Tuning a minibinder for a Pseudomonas fimbrial assembly protein

The target is a fimbrial assembly protein from Pseudomonas, or possibly one domain of it. The site is a set of largely hydrophobic strands and the loops around them. The starting binder, 73 residues long, lays its first strand along this site, with its first helix alongside.

Target sequence: MIKHCAAVALTVMTVLTGSLTWAAREEHTFEVSVAIPTLAFYVIPAESDWIHRPQRLNWNLSNSTLSSVRKNFDVRHDTSAIEARLEAAPFLSNGTPGDDIALRVSFNGVELSPDIAPRQVLSAQDAAVGKRVMLQIEPVKPDGGYRPGDYSGNVLLLFSARAPGE

Starting binder: MSKLEESKELLRKALRRLLKEPPEYVIISNFLSYSPDGDEEEEPEYLNVIFNASTRDPEEREEQIREALEKLR

The two are predicted to dock like this:
Amino acid sequence: MIKHCAAVALTVMTVLTGSLTWAAREEHTFEVSVAIPTLAFYVIPAESDWIHRPQRLNWNLSNSTLSSVRKNFDVRHDTSAIEARLEAAPFLSNGTPGDDIALRVSFNGVELSPDIAPRQVLSAQDAAVGKRVMLQIEPVKPDGGYRPGDYSGNVLLLFSARAPGE
Amino acid sequence: MSKLEESKELLRKALRRLLKEPPEYVIISNFLSYSPDGDEEEEPEYLNVIFNASTRDPEEREEQIREALEKLR
């Protein structure tokens, strides 16, 4: 490849950062050990292939909006309601703090928050039957509109079972 | 701090909480991006995770969490 010739004065020593010869991309995906549930509690993607890849949002020119992520999950608990919260307030950043794009995260139509007290997302009755529900991650338009730049961020969801009577 | 390290730190925080509070938990982390120019050459490092700590065996649950923390070191 001839791009070394194109450019870059002495930064040809981009050898340290050669994008495809460096295995950093193969290290991007870290999968923590997943126990396949033989248990009475699970929250799993209904379609699993997307979870291993970044979710790329797209700009919708027709209404000047940034796309949402919508993904189905199969959820069940034998005896308890299912609750959820966020580990931290989710947002996308382009490196300029004033440009952050807040994200609204909903699970089964329930908006989640980073508050330590989780919110119920599925009743004990529905959880006992099992249900397919939707995760929605929706960008919130900033005051003054979206600013240019490359944006990224993480959403970390925590699900728990609420014991009866809690 | 890189985006990958930020994602790892967020996950470590959640996992350490689970060690102290042994209720049934599932953790799902997802990385999102938006690039208006469609430039894929400079895509940042990222971390996507499903961690299911829903086993009712407390010793197995603790071992799974500690193993995950070790992998995040």

All structures and outcomes here are computed, and none has been measured. Each round mutates the current lead, initially the starting binder, and is compared with it. Mutated residues are always the binder's, and the residues they touch are the target's.

Round 1 changes Glu43 to Lys and Glu45 to Asn, loop residues that graze target Pro54 and His28, respectively. What happens to binding?

Result: a predicted loss, with no reliable placement of the binder. Such faint original contacts do not explain it.

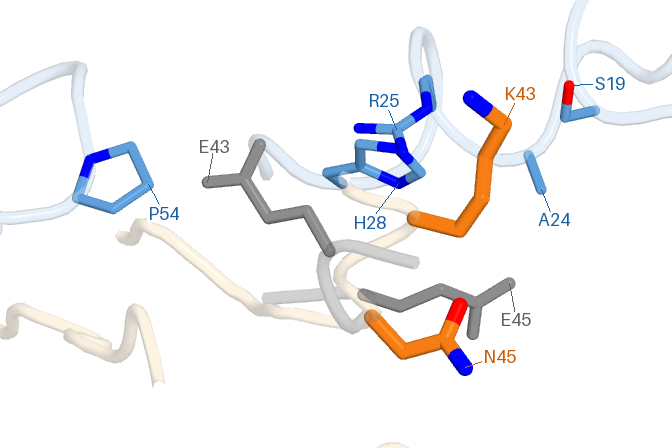
Glu43 to Lys and Glu45 to Asn overlaid on the earlier pose near target Pro54 and His28, with old side chains gray, new ones orange and target residues blue. Here and below, any dashes link polar atoms that lie close in one sampled model; the text goes by what most predictions agree on, which may be fewer bonds.

Round 2 changes Tyr34 to Glu and Pro36 to Glu. Tyr34, in the first strand, lies against target Trp59, Leu66 and Tyr151, while the loop's Pro36 touches Gly149. How does the pair fare?

Result: the variant is predicted to bind more weakly, and its pose is uncertain. A charge probably suits those hydrophobic neighbors poorly, though neither mutation is tested alone.

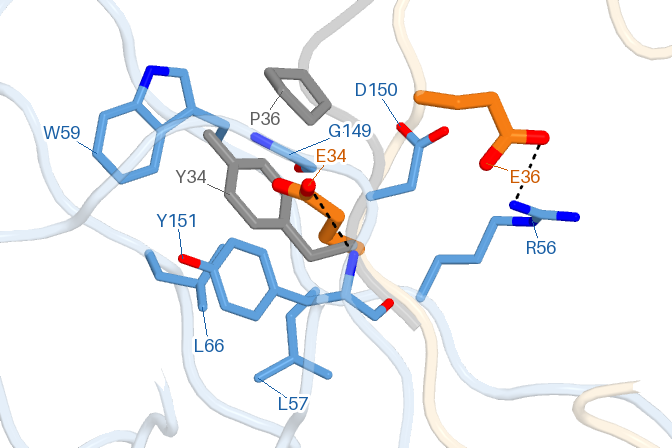
Tyr34 to Glu and Pro36 to Glu near target Trp59, Leu66, Gly149 and Tyr151.

Round 3 changes Leu10 to Ile and Glu24 to Lys. Helical Leu10 touches target Glu87 and Leu156. Glu24, just before the first strand, rests on Phe41 and hydrogen-bonds to His77. What follows?

Result: predicted binding weakens, with no dependable pose. Either mutation could be responsible.

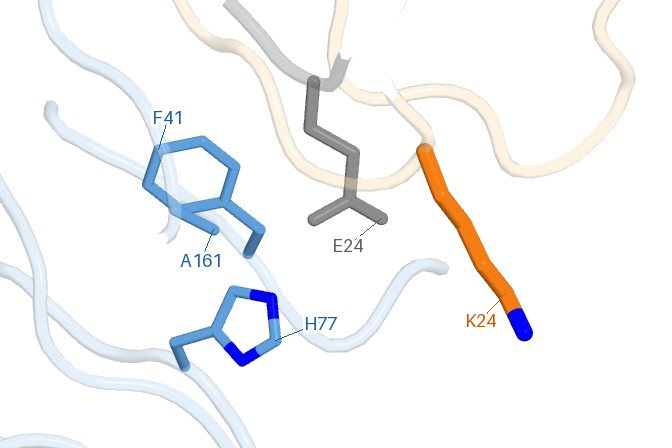
Glu24 to Lys overlaid on the earlier pose near target Phe41, His77 and Ala161.

Round 4 changes Glu42 to Asp, in a loop position with no steady target contact. Does it matter?

Result: a predicted gain, and this becomes the current lead. Asp42 makes no steady contact either. Binder Val49 now reaches target Phe30, but the contacts offer no clear cause.

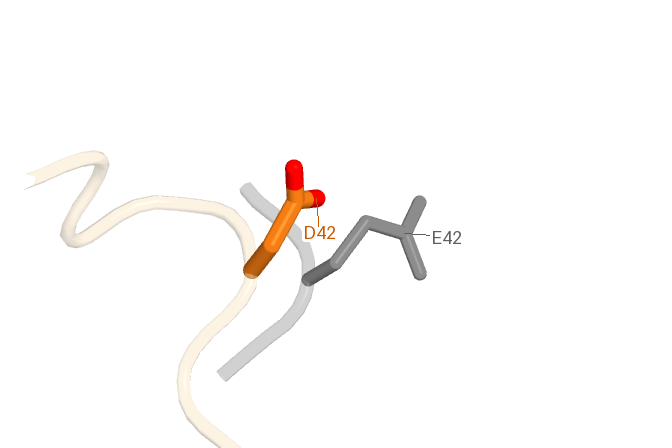
Glu42 to Asp, with no target residue close enough to draw.

Round 5 changes Glu24 to Lys alone, at the contact with target Phe41 and His77. What is the effect?

Result: the design is predicted to bind more weakly and cannot be placed with confidence. Lysine's side chain cannot accept a hydrogen bond, which may be what His77 needs.

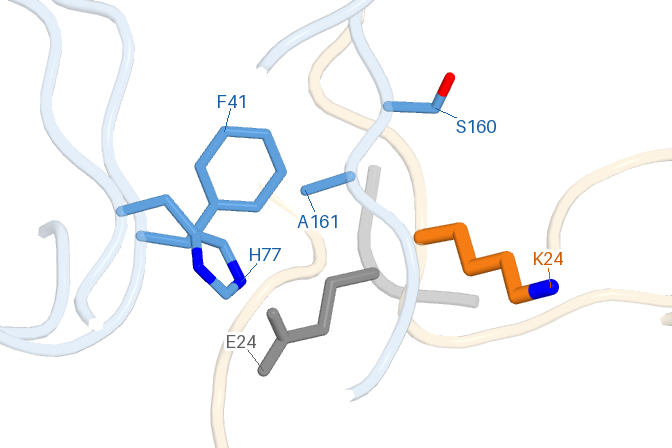
Glu24 to Lys near target Phe41, His77 and Ala161.

Round 6 changes Pro36 to Thr, where proline brushes target Gly149 and Asp150. How does threonine compare?

Result: a predicted loss, even though Thr36 touches target Pro148 and hydrogen-bonds to the Gly149 backbone. Proline's stiffness may be worth more than these contacts.

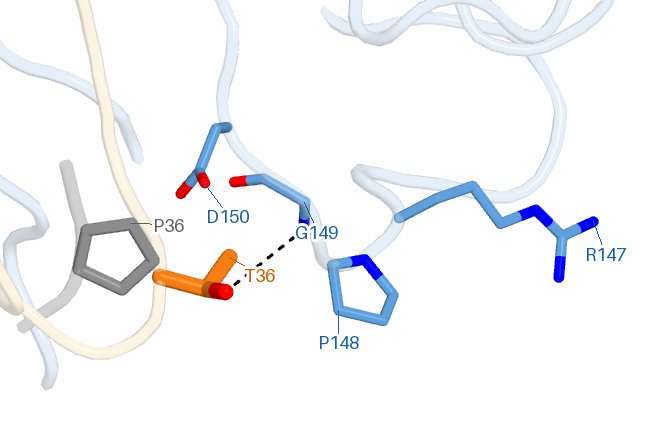
Pro36 to Thr near target Pro148, Gly149 and Asp150.

Round 7 changes Glu24 to Gln and Asn30 to Leu. Glu24 meets target Phe41 and His77, while the strand's Asn30 touches Trp50 and hydrogen-bonds with Asn154 and Val155. Which way does binding move?

Result: this design is predicted to bind more tightly and becomes the current lead. Gln24 keeps its contacts and adds a backbone bond to target Ala161. Leu30 loses the Asn154 bond but keeps the others, and plausibly suits the hydrophobic Trp50 better. The credit cannot be divided.

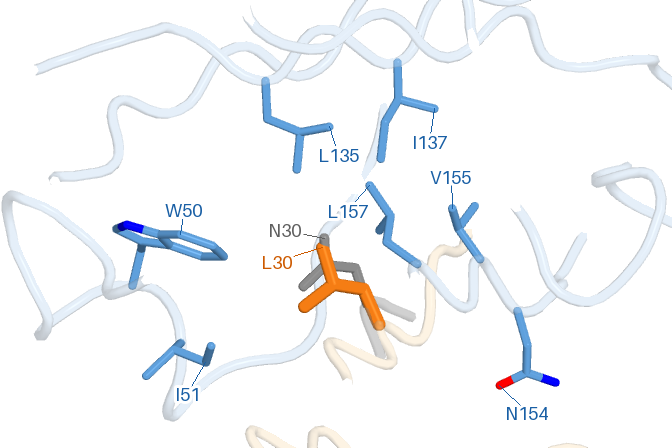
Asn30 to Leu near target Trp50, Ile51, Asn154 and Val155.

Round 8 changes Leu32 to Arg and Ser54 to Gly. The strand's Leu32 sits among target Leu57, Ile137 and Val155, and the loop's Ser54 touches Phe41 and bonds to its backbone. What is the outcome?

Result: a predicted loss, with a shifted pose. Arg32 leaves the hydrophobic cluster for target Gln55, probably because its charge fits badly there, and Gly54 gives up the hydrogen bond. Both may contribute.

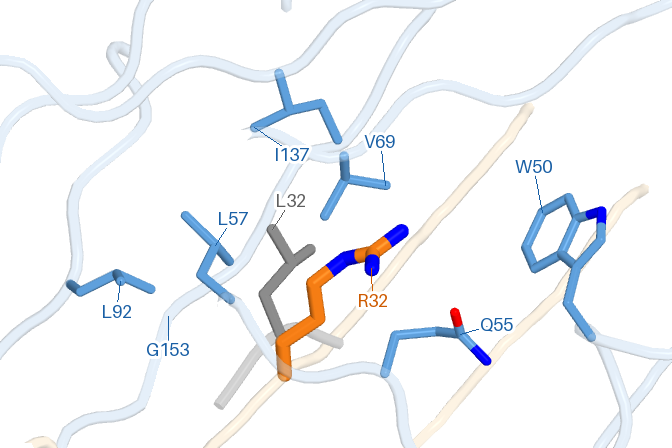
Leu32 to Arg near target Gln55, Leu57 and Ile137.

Round 9 changes Pro23 to Arg, Phe31 to Leu and Glu41 to Asp. The strand's Phe31 touches target Ser152 and pairs with the Gln55 backbone, while the two loop residues have no steady partners. How does the trio do?

Result: a large predicted gain, so all three enter the current lead. Arg23 forms a salt bridge with target Glu166, Leu31 keeps the backbone pairing and touches Pro54 and Gly153, and Asp41 has no steady contact. The salt bridge is a plausible but unisolated cause.

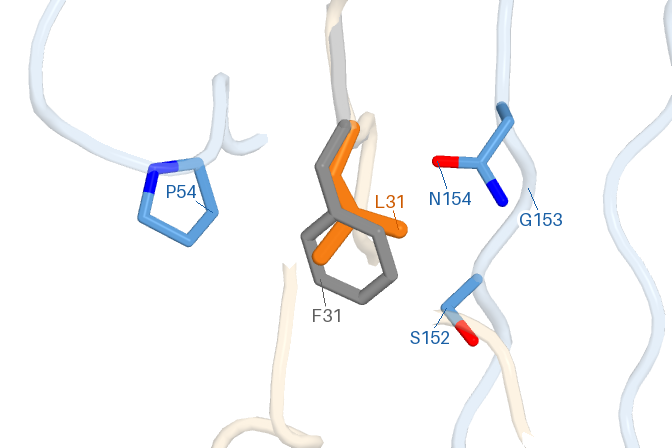
Phe31 to Leu near target Pro54, Ser152 and Gly153.

Round 10 changes Ile28 to Val and Pro36 to Phe. Ile28, mid-strand, nestles against target Phe73, Leu157 and Phe159, and Pro36 touches Asp150. What do the swaps do?

Result: the variant is predicted to bind more weakly. Val28 keeps the same partners but may fill the space less well. Phe36 reaches target Pro148 and Gly149, as threonine did, again at the cost of proline's rigidity.

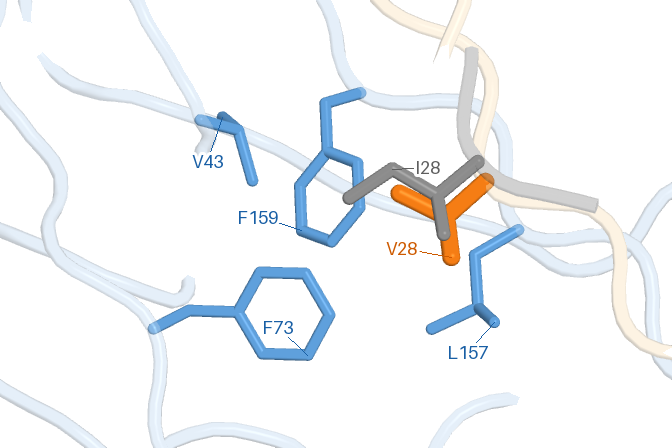
Ile28 to Val near target Phe73, Leu157 and Phe159.

Round 11 changes Tyr25 to Val and Leu32 to Ile, both in the first strand. Tyr25 lies on target Leu158 and Ser160, and Leu32 on Gln55, Leu57 and Ile137. What is expected?

Result: predicted binding is about the same, and the current lead stays. Val25 makes only glancing contacts, while Ile32 keeps its partners and adds target Leu92. Both may be tolerated, or their effects may cancel.

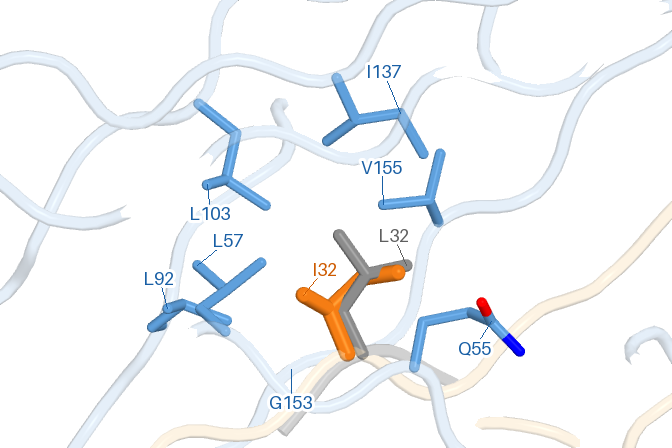
Leu32 to Ile near target Gln55, Leu57, Leu92 and Ile137.

Round 12 changes Ser7 to Gly, Leu32 to Ile and Ile50 to Leu. Helical Ser7 skims target Asn154, Leu32 touches Gln55, Leu57 and Ile137, and Ile50, in the second strand, meets Pro45 and Ile51. What happens?

Result: little predicted change, so nothing is kept. The pose shifts, Ile32 again reaches target Leu92, and Leu50 only brushes Val43. The exact fit at binder position 50 seems negotiable.

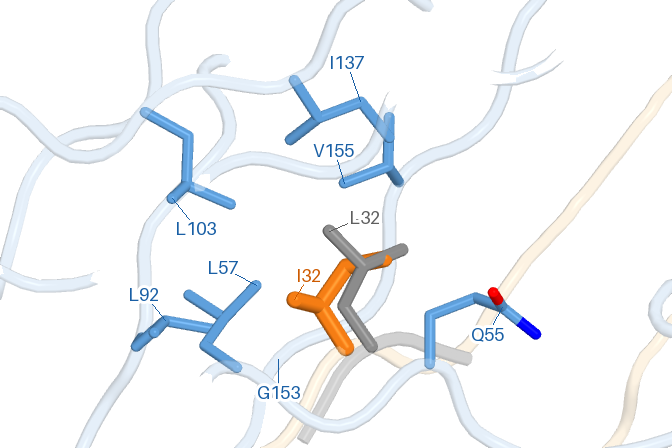
Leu32 to Ile among target Leu57, Leu92 and Ile137.

Round 13 changes Leu31 to Phe and Leu32 to Ile. Leu31 touches target Pro54 and Gly153, and Leu32 touches Gln55, Leu57 and Ile137. How does this combination compare?

Result: predicted binding holds level, and the current lead stands. Phe31 touches target Pro54 and Ser152, while Ile32 trades Ile137 for Leu92. This suggests that Leu31 was not the main source of round 9's predicted gain.

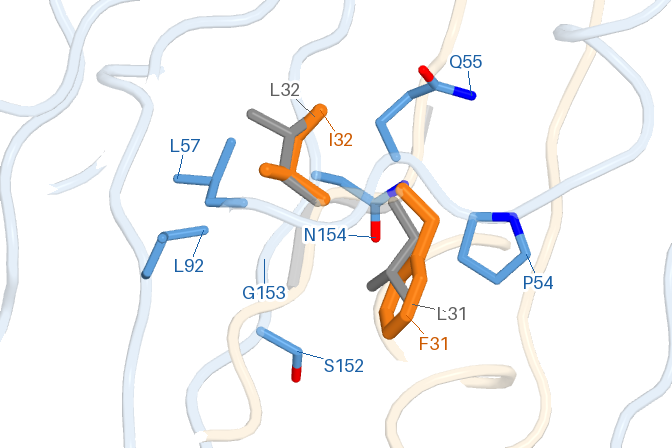
Leu31 to Phe and Leu32 to Ile near target Pro54, Leu57, Leu92 and Ser152.

Round 14 changes Ser29 to Val, a strand position against target Leu156. What does valine do here?

Result: a predicted loss. Val29 still touches Leu156, but the pose shifts, and binder Lys3, Leu11 and Lys13 lose contacts with target Asn154, Leu156 and Glu87, respectively. The extra bulk may displace the helix.

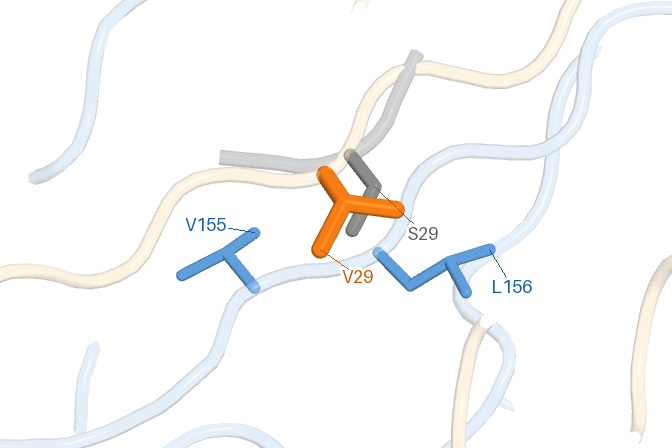
Ser29 to Val beside target Val155 and Leu156.

Round 15 changes Lys13 to Arg, where the first helix touches target Glu87. Is there a difference?

Result: essentially none is predicted, and Lys13 stays. Arg13 adds a salt bridge to Glu87 and a hydrogen bond to its backbone, perhaps redundantly, since binder Arg17 already pairs with that acid.

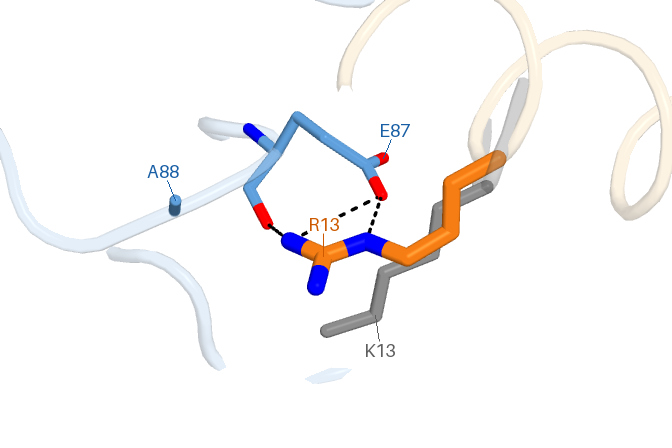
Lys13 to Arg near target Glu87 and Ala88.

Round 16 changes Tyr25 to Val, Asp39 to Pro and Ser54 to Asn. Tyr25 lies on target Leu158 and Ser160, the loop's Asp39 grazes Arg56, and Ser54 touches Phe41. Where does this leave binding?

Result: the design is predicted to bind more weakly. Val25 and Pro39 make only light contacts, while Asn54 bonds to the target Phe41 backbone. Val25 passed without a net cost in round 11, so suspicion leans toward the other two.

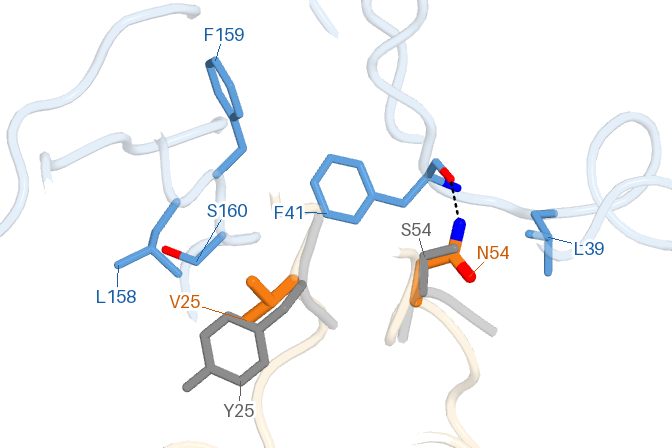
Tyr25 to Val and Ser54 to Asn near target Phe41, Leu158 and Ser160.

Round 17 changes Leu11 to Met, a helix position against target Leu156. How does methionine fare?

Result: no real change is predicted, and Leu11 remains. Met11 keeps the contact, as might be expected of a similarly sized hydrophobic residue.

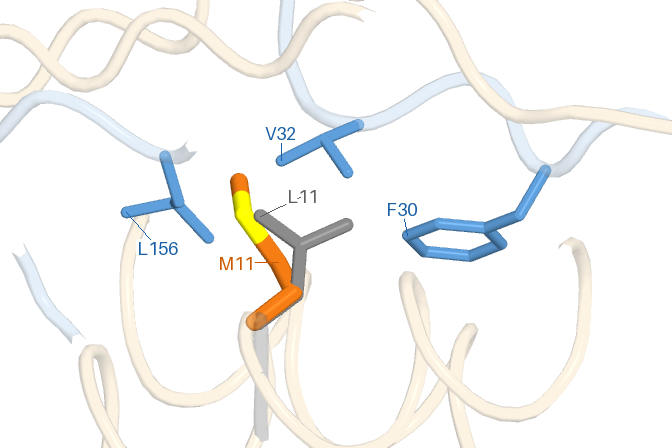
Leu11 to Met near target Phe30, Val32 and Leu156.

Round 18 changes Leu10 to Pro and Ile50 to Thr. Leu10 lightly touches target Glu87, Ala88, Asn154 and Leu156, and Ile50 rests on Pro45 and Ile51. What comes of it?

Result: a large predicted loss. Pro10 only grazes target Leu156 and probably distorts the helix, whose Lys3 and Lys13 lose contacts. Polar Thr50 exchanges hydrophobic packing for a backbone bond with target Val32. Either could be costly.

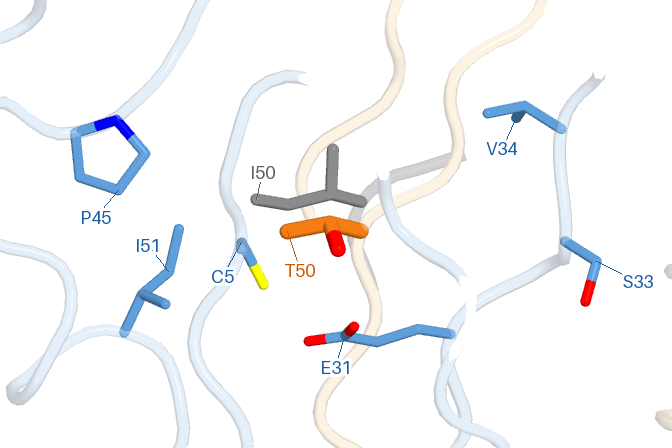
Ile50 to Thr near target Pro45, Ile51 and Ser33.

Round 19 changes Leu31 to Lys and Leu72 to Trp. Leu31 touches target Pro54 and Gly153 and pairs with the Gln55 backbone, while Leu72, in the second helix, touches Phe30. What is the effect?

Result: the variant is predicted to bind far more weakly. Lys31 loses the Pro54 contact and the backbone pairing, and Trp72 meets target Glu31 instead of Phe30. Lost hydrophobic packing at either place may be the cause.

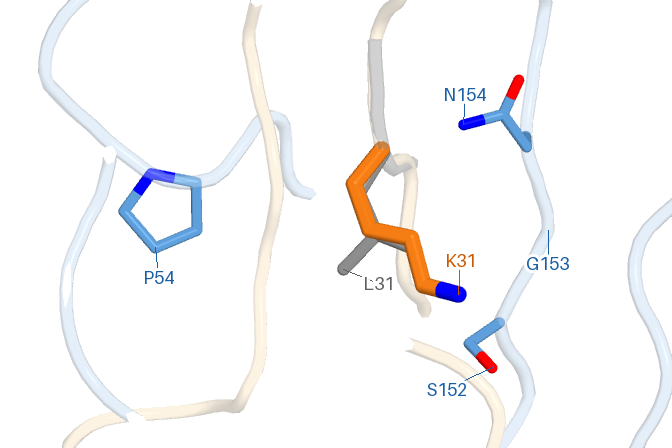
Leu31 to Lys near target Pro54, Ser152 and Gly153.

The best design overall is the lead from round 9, carrying Pro23 to Arg, Glu24 to Gln, Asn30 to Leu, Phe31 to Leu, Glu41 to Asp and Glu42 to Asp. It has a confidently modelled interface and is predicted to bind far more tightly than the starting binder.

Final binder: MSKLEESKELLRKALRRLLKEPRQYVIISLLLSYSPDGDEDDEPEYLNVIFNASTRDPEEREEQIREALEKLR

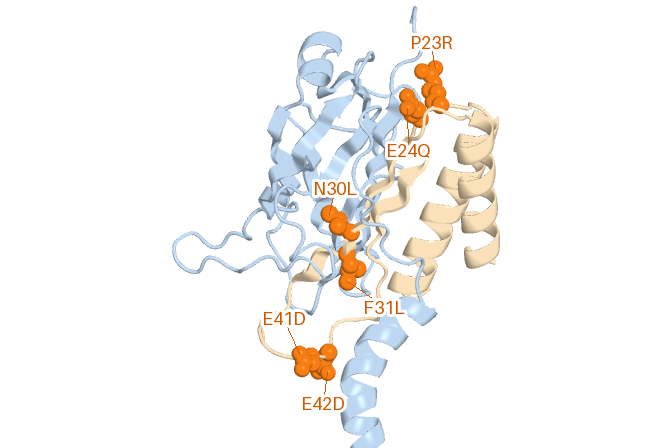
The final complex, with the target pale blue, the binder pale orange and the side chains that differ from the start as orange spheres.

For this target, the predictions favor a binder whose residues 24 to 34 pair backbone to backbone with the target's Tyr151 to Ala161 stretch and with its Gln55 and Leu57. Hydrophobic side chains carry that strand: Val26 and Ile28 toward target Phe41, Phe73 and Phe159, Leu30 toward Trp50, Leu or Phe at 31 toward Pro54, Leu or Ile at 32 toward Leu57, and Tyr34 toward Trp59. Around them, the favored binder has Arg23 near target Glu166, a hydrogen-bond acceptor at 24 for His77, a small Ser29, a rigid Pro36, and hydrophobic residues at 11, 50 and 72.

The clearest things to avoid in the binder are Lys24, Val29 and Thr36, each a predicted loss on its own. Charges at 31, 32 or 34 and proline in the first helix also look unfavorable, though they appear only alongside other mutations.